# Tuning a minibinder against a uracil-DNA glycosylase-like protein

The target was a uracil-DNA glycosylase-like domain-containing protein from Bacteroidota.

Target sequence: MLLVKKMCINKYIMDRIKILKQLESARNKYKPEEIKTLIVGEAPPDSIERFFYYEDVKKADYLFLGIIGVLYPSLKNQYMDSKRNPVIKEQILKKFVHDGFFLLDLFEFPVSMNTDTDNEAVNKLIIKIDGLGINKAPLVLIKANVYDTAFVPLRRKFNVTDKRIDFPSCGNQQKFHDKFSEVIKRLG

Starting minibinder sequence: MKELLNELDVEKTVARVLIEYSEKVVKELGDPEDKRLLARAVDEARRDYERDVREARRARTPAAVRRKIEAFKRLFDRLSAVLSEVLA

Predicted complex (target, then binder):
């Protein structure tokens, strides 16, 4: 290992620790005492400024908008009318917590930083969910890749909703809305 | 107390990630002395991590939670120092 590669490796791990602290600190602010529904996405964004749990977003937060558009359409409208006012996002996240929702990702790091295989990621996710004490709470998987990777192993231990839901990206927002709405109605 | 528990989760997660990374570095090190030094540090960190996770589950007071936060931070600092030495 060359000295230059050693220096790059040190910076690499420190950059990963930094983003992990930011993501986990933001998420832990909105962890319910009792999780009634666990939502599982693919991976956090490569910037805290697009993260579901970060209040002061400066970039498009498609996952947040997709989920709250189903759960709290009036609050989503207020949020967008206010041009993403962070105080309104905080209110929405507090309601999300109060209603027993929690969101995790299959991968702990942004896709660009991920070093886990699919199996490693699923195994870590199972351990994390076990540590949350989820018994019968339904899990909802978001993004086709998350379903394809994690549905079978997760269903062995957990109450996983059998619905393959697309990510609410551009061009898929209506498909997401329809499928996620259907799942939420059945849970409720 | 909720803010302390959130900090505990963050420091625990960060310590685990550093241990996992260090385990991979051990496999890639060529120098036997560096490999042995880091491997021992990783083994000690893994044992301390597992003990501290168990003790953290039993922490009922803010003071007890703060002590576990500091335990994970010390674990991180000690392992990080050895990692930096072998990668220097």
């Amino acid at each position: 290992m060359l000295l230059v590669k050693k220096m790059c490796i040190n910076k690499y791990i420190m950059d990963r620790i930094k983003i992990l602290k930011q993501l986990e600190s933001a998420r832990n602010k909105y962890k319910p005492e009792e999780i009634k529904t666990l939502i599982v996405g693919e991976a956090p964004p490569d910037s805290i400024e697009r993260f579901f749990y970060y209040e002061d977003v400066k970039k498009a937060d498609y996952l947040f908008l997709g989920i709250i558009g189903v759960l709290y359409p009036s609050l989503k409208n207020q949020y967008m009318d206010s041009k993403r006012n962070p105080v309104i996002k905080e209110q929405i996240l507090k309601k999300f917590v109060h209603d027993g929702f929690f969101l995790l990702d299959l991968f702990e790091f942004p896709v660009s930083m991920n070093t886990d295989t699919d199996n490693e990621a699923v195994n870590k996710l199972i351990i994390k969910i076990d540590g949350l004490g989820i018994n019968k709470a339904p899990l909802v998987l978001i993004k086709a890749n998350v379903y394809d990777t994690a549905f079978v192993p997760l269903r062995r231990k957990f109450n996983v909703t059998d619905k393959r839901i697309d990510f609410p990206s551009c061009g898929n927002q209506q498909k997401f809305h329809d499928k996620f709405s259907e799942v939420i109605k059945r849970l409720g | 107390m909720k803010e302390l528990l959130n900090e505990l989760d963050v420091e625990k997660t960060v310590a685990r990630v550093l241990i996992e990374y260090s385990e991979k570095v051990v496999k890639e090190l060529g120098d036997p002395e560096d490999k042995r030094l880091l491997a021992r540090a990783v083994d000690e960190a893994r044992r301390d991590y597992e003990r501290d996770v168990r003790e953290a589950r039993r922490a009922r007071t803010p003071a007890a939670v703060r002590r576990k936060i500091e335990a994970f931070k010390r674990l991180f600092d000690r392992l990080s120092a050895v990692l930096s030495e072998v990668l220097a």

All structures and outcomes described here are computed predictions, not measurements, and real binding may differ.

## Position 16 and the C-terminus

Trial 1 combined the binder mutations R16H and A88E. One would expect this variant to bind far more weakly than the starting design, which served as the first template. Binder R16, on helix 1, had formed a salt bridge with target E108, while the terminal A88 only grazed target K6. The variant could not be placed reliably on the target, so its contacts were unknown. Loss of the salt bridge was a plausible cause, but the trial did not separate the two mutations.

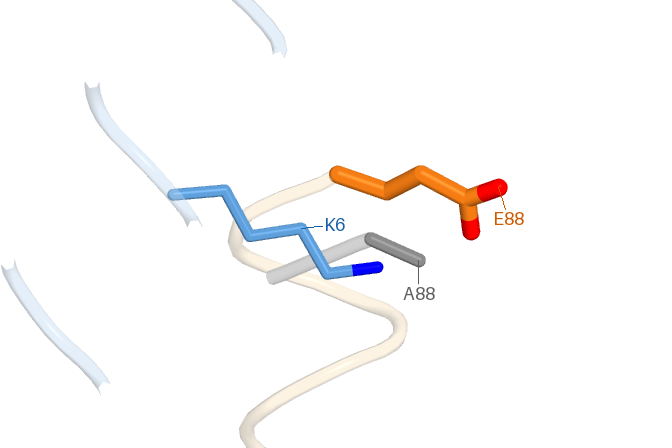
Binder mutation A88E beside target K6, with the old side chain in gray, the new one in orange and the target residue in blue. Here and below, any dashes link polar atoms that lie close in one sampled model; a bond that most other predictions lack is treated as absent in the text.

## Helix 1 at positions 13 and 24

Trial 2 paired T13S with L37R. According to the prediction, they made the binder better at holding the target. Binder T13 had rested against target L20; serine, which keeps the hydroxyl but lacks the methyl group, only brushed target L20 and E24. Binder position 37, on helix 2, had no stable contact as either leucine or arginine. The contacts did not explain the gain or show which mutation supplied it. Both were carried into the template.

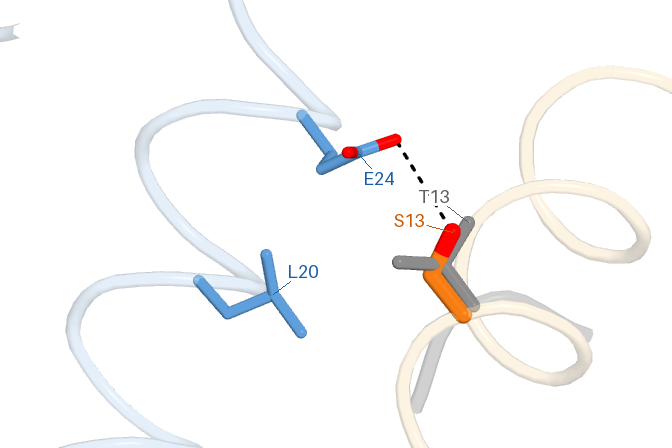
Binder mutation T13S with target L20 and E24.

In trial 3, predicted binding with K24N held about level. Binder K24 had made glancing contact with T115 and D116 in a target loop, and the shorter asparagine found no lasting partner. The salt bridge between binder E11 and target K21 also disappeared, without evident cost. The template kept its lysine.

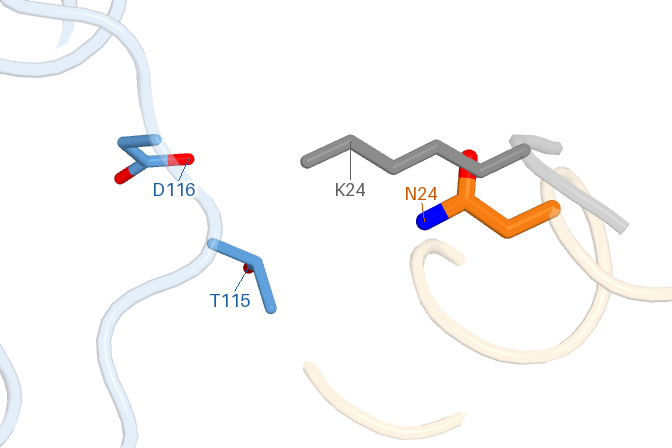
Binder mutation K24N near target T115 and D116.

Trial 4 made another change at the same site, K24G. The computed outcome was essentially no change in binding. Glycine likewise gave up the light contact with target T115 and D116. Since even removing the side chain was tolerated, the lysine probably contributed little here. The template stayed as it was.

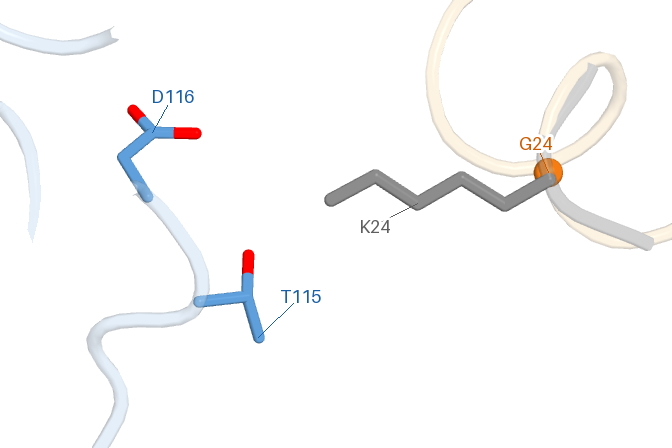
Binder mutation K24G near target T115 and D116.

## The charged patch at target E108 and K124

Trial 5 introduced R16V. Given this mutation, the model expected greatly diminished binding. Binder R16 had paired with target E108, despite lying near the positive charge of target K124. Valine, short and uncharged, made no consistent contact with the target. This single mutation suggested that the arginine's salt bridge was worth much more than any relief from the nearby repulsion.

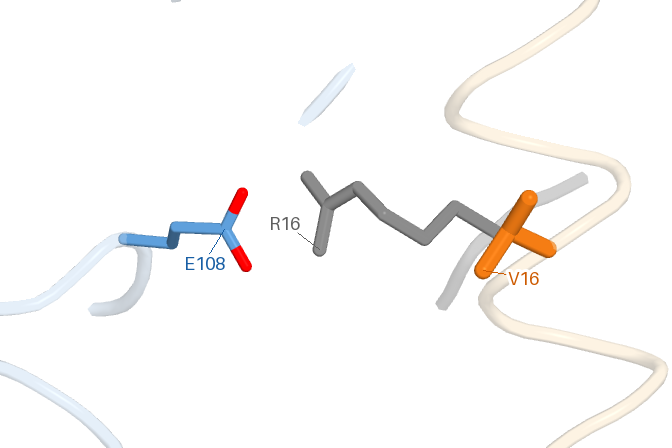
Binder mutation R16V with target E108.

Trial 6 tested R16K with E20M: a far worse binder, by prediction. The template had two complementary charge pairs here, binder R16 with target E108 and binder E20 with target K124. Lysine retained a positive charge, though with less reach and fewer hydrogen-bond donors than arginine, while methionine removed the negative charge. No dependable bound arrangement emerged, and either mutation or both could have been responsible.

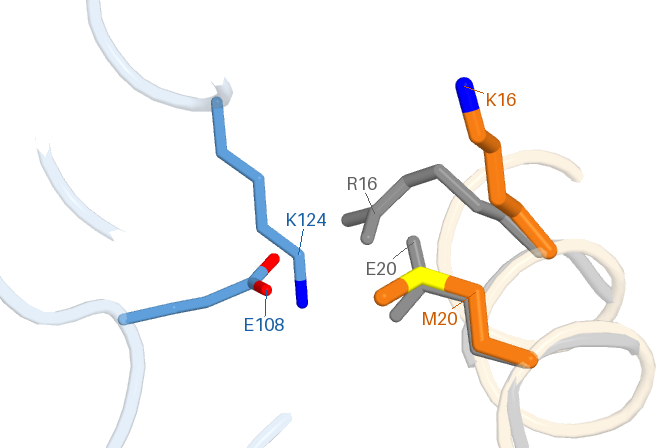
Binder mutations R16K and E20M with target E108 and K124, the variant laid onto the template's pose.

Trial 7 made R16Y. One would expect this variant to bind much more weakly than the template. Tyrosine gave up the salt bridge to target E108 and established nothing in its place, and binder E20 now lay near the similarly negative target D116. A large neutral residue had thus fared as poorly as a small one, suggesting that bulk could not stand in for charge. The template retained R16 and E20.

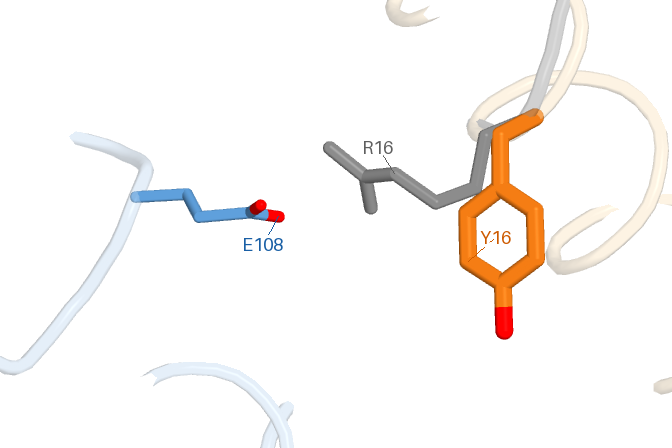
Binder mutation R16Y with target E108.

## The hydrophobic surface around target I17

Trial 8 introduced V17M, which according to the prediction made the binder worse at holding the target. Binder V17 had nestled against target I17, L20 and F109. Methionine kept target I17 and reached target I13, but left L20 and F109. Binder S13 gained packing against target L20, evidently without making up the difference. The compact, branched valine seemed to fit this site better than a long, flexible chain.

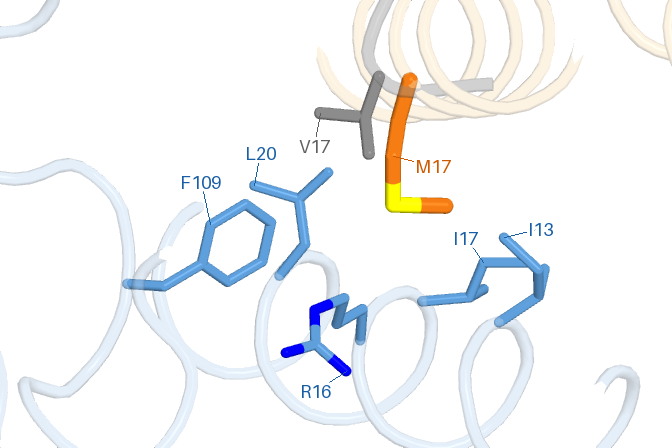
Binder mutation V17M among target I13, R16, I17, L20 and F109.

In trial 9, modelled binding with V14A improved. Binder V14 had touched target I17 and K21, and alanine kept only the contact with I17. Elsewhere, binder F76 on helix 3 gained packing against target M14. A smaller side chain may have let the surfaces settle together more comfortably, and alanine also favors a helix more than valine does. V14A joined the template.

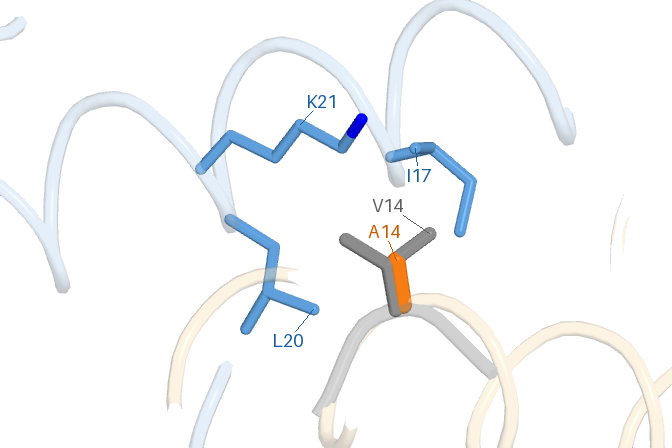
Binder mutation V14A with target I17, L20 and K21.

Trial 10 changed helix 3 with F76Y. The predicted outcome was no appreciable change in binding. Binder F76 had lain against target M14 and I17; tyrosine, with its added hydroxyl, hydrogen-bonded to target N10 and packed against target I13 and M14.

The binder also shifted on the target. Its V17 met target R16 and its L18 met target I13, but its N6 lost hydrogen bonds and packing with target N28, and its D9 approached the like-charged target E24. Gains and losses may have cancelled, and the template kept F76.

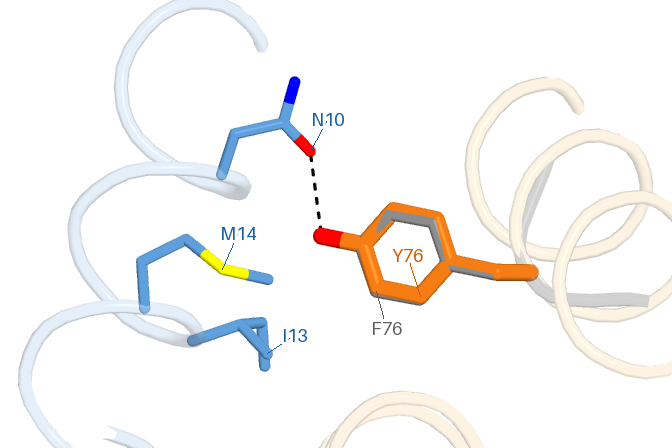
Binder mutation F76Y with target N10, I13 and M14, the old binder laid onto the new pose.

Trial 11 tested V17F, for which the model expected diminished binding. Phenylalanine kept valine's contacts with target I17 and F109 but exchanged target L20 for target R16. Binder S13 and L18 picked up target L20 and I13, respectively, while binder N6 traded its packing and backbone hydrogen bonds with target N28 for a different hydrogen bond to that residue. As with methionine, extra bulk appeared to spoil the fit, and V17 stayed.

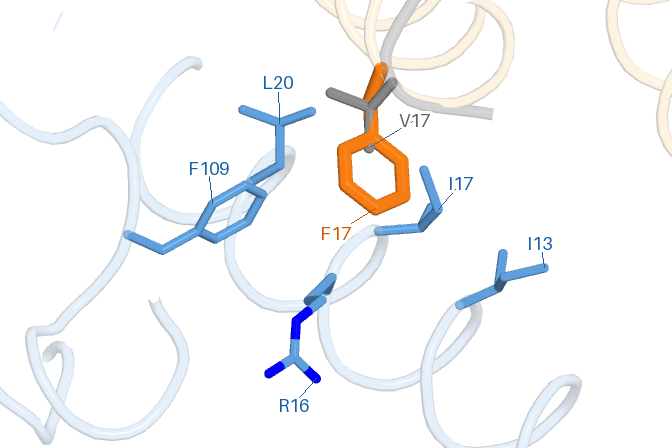
Binder mutation V17F among target I13, R16, I17, L20 and F109.

## Where charged and hydrophobic surfaces meet

Trial 12 was E20L: a much worse binder in the prediction. Binder E20 had formed a salt bridge with target K124, which leucine merely skimmed. The mutation removed the like-charge pairing of binder E20 with target E108, and that of binder R16 with target K124 also vanished. Neither this relief nor a new hydrogen bond from binder S84 to target N10 compensated, which pointed to the salt bridge as a major contributor. E20 remained in the template.

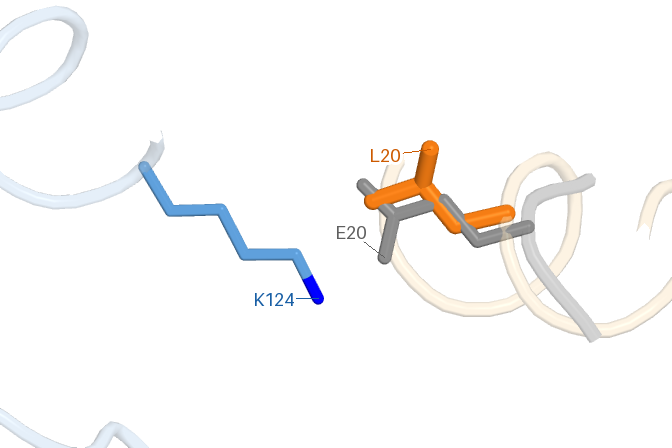
Binder mutation E20L with target K124.

Trial 13 combined V17D and L87E. One would expect the pair to weaken binding greatly relative to the template. Aspartate still lay against target I17, L20 and F109 and gained a salt bridge with target R16, but it also sat near the negative target E108. Binder L87 had lightly touched target K6, I9 and N10, whereas glutamate packed against I9. Placing a charge among hydrophobic groups probably cost more than the bridge returned, although L87E may have shared the blame. Neither was kept.

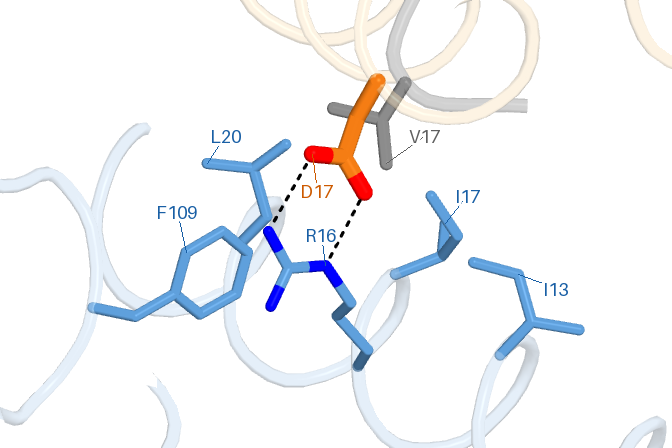
Binder mutation V17D among target I13, R16, I17, L20 and F109.

Trial 14 introduced A14L, and the prediction was that it made the binder worse at holding the target. Where alanine had touched only target I17, leucine reached target I17, L20 and K21. However, binder E11 lost its salt bridge to target K21, and binder F76 lost its packing against target M14. Together with the valine comparison, this suggested that bulk at position 14 added local contact at the expense of the wider fit. The template kept alanine.

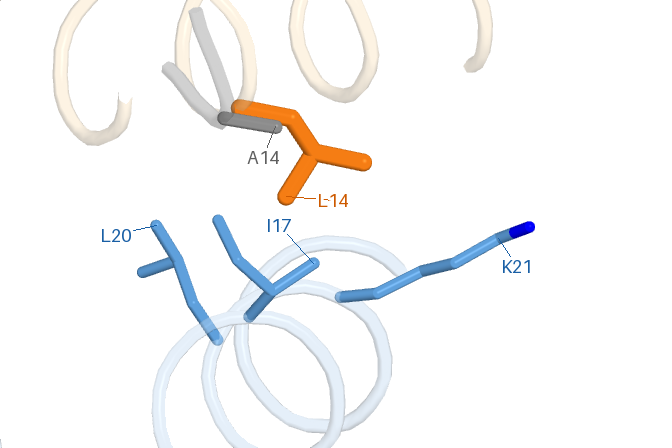
Binder mutation A14L with target I17, L20 and K21.

In trial 15, computed binding with Y21D improved greatly. Binder Y21 had leaned on target I9 and I13. Aspartate gave up I9, kept I13 and formed a salt bridge with target R16. Elsewhere, binder A14 met target K21, binder L83 packed against target I13, and binder S84 hydrogen-bonded to target N10. Binder E20 no longer lay close to target E108, and binder F76 left target M14.

The new charge pair and the added helix 3 contacts plausibly drove the gain. Aspartate at binder position 17 had reached the same target arginine, but position 21 apparently offered better surroundings for a charge. Y21D entered the template.

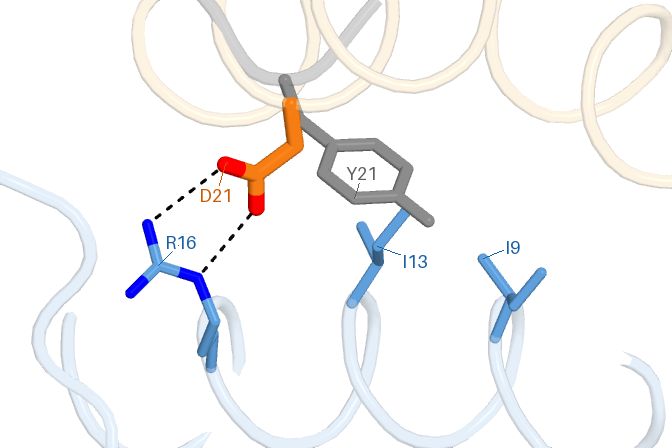
Binder mutation Y21D with target I9, I13 and R16.

## The whole interface

The best design carried T13S, V14A, Y21D and L37R. It was predicted to bind far better than the starting design, with a confidently modelled interface.

Final sequence: MKELLNELDVEKSAARVLIEDSEKVVKELGDPEDKRRLARAVDEARRDYERDVREARRARTPAAVRRKIEAFKRLFDRLSAVLSEVLA

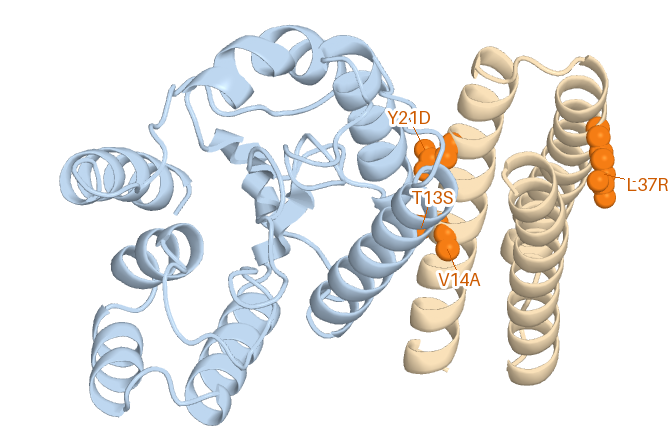
The final complex, with the target in pale blue, the binder in pale orange and the side chains that differ from the start as orange spheres.

The predictions favor a binder whose first helix surrounds a compact hydrophobic contact with complementary charges. Binder position 16 is best served by arginine facing target E108, position 20 by glutamate facing target K124, and position 21 by aspartate facing target R16. Between them, binder V17 fits against target I17, L20 and F109, while position 14 does best with a small residue such as alanine.

Other contacts extend this core, although their individual worth is less certain. Binder N6 and S13 hydrogen-bond to target N28 and E24, respectively, and binder V10 and E11 engage target K21. On helix 3, binder F76 and L83 cover target I17 and I13, while binder S84 and L87 meet target N10. Binder K24 hydrogen-bonds to target T115 in the final design, though it was replaceable in an earlier template.

The predictions argue against neutral residues at binder positions 16 and 20, larger side chains at 14 and 17, and probably a charge at 17. They favor side chains whose size and charge match their surroundings over those that simply touch more of the target.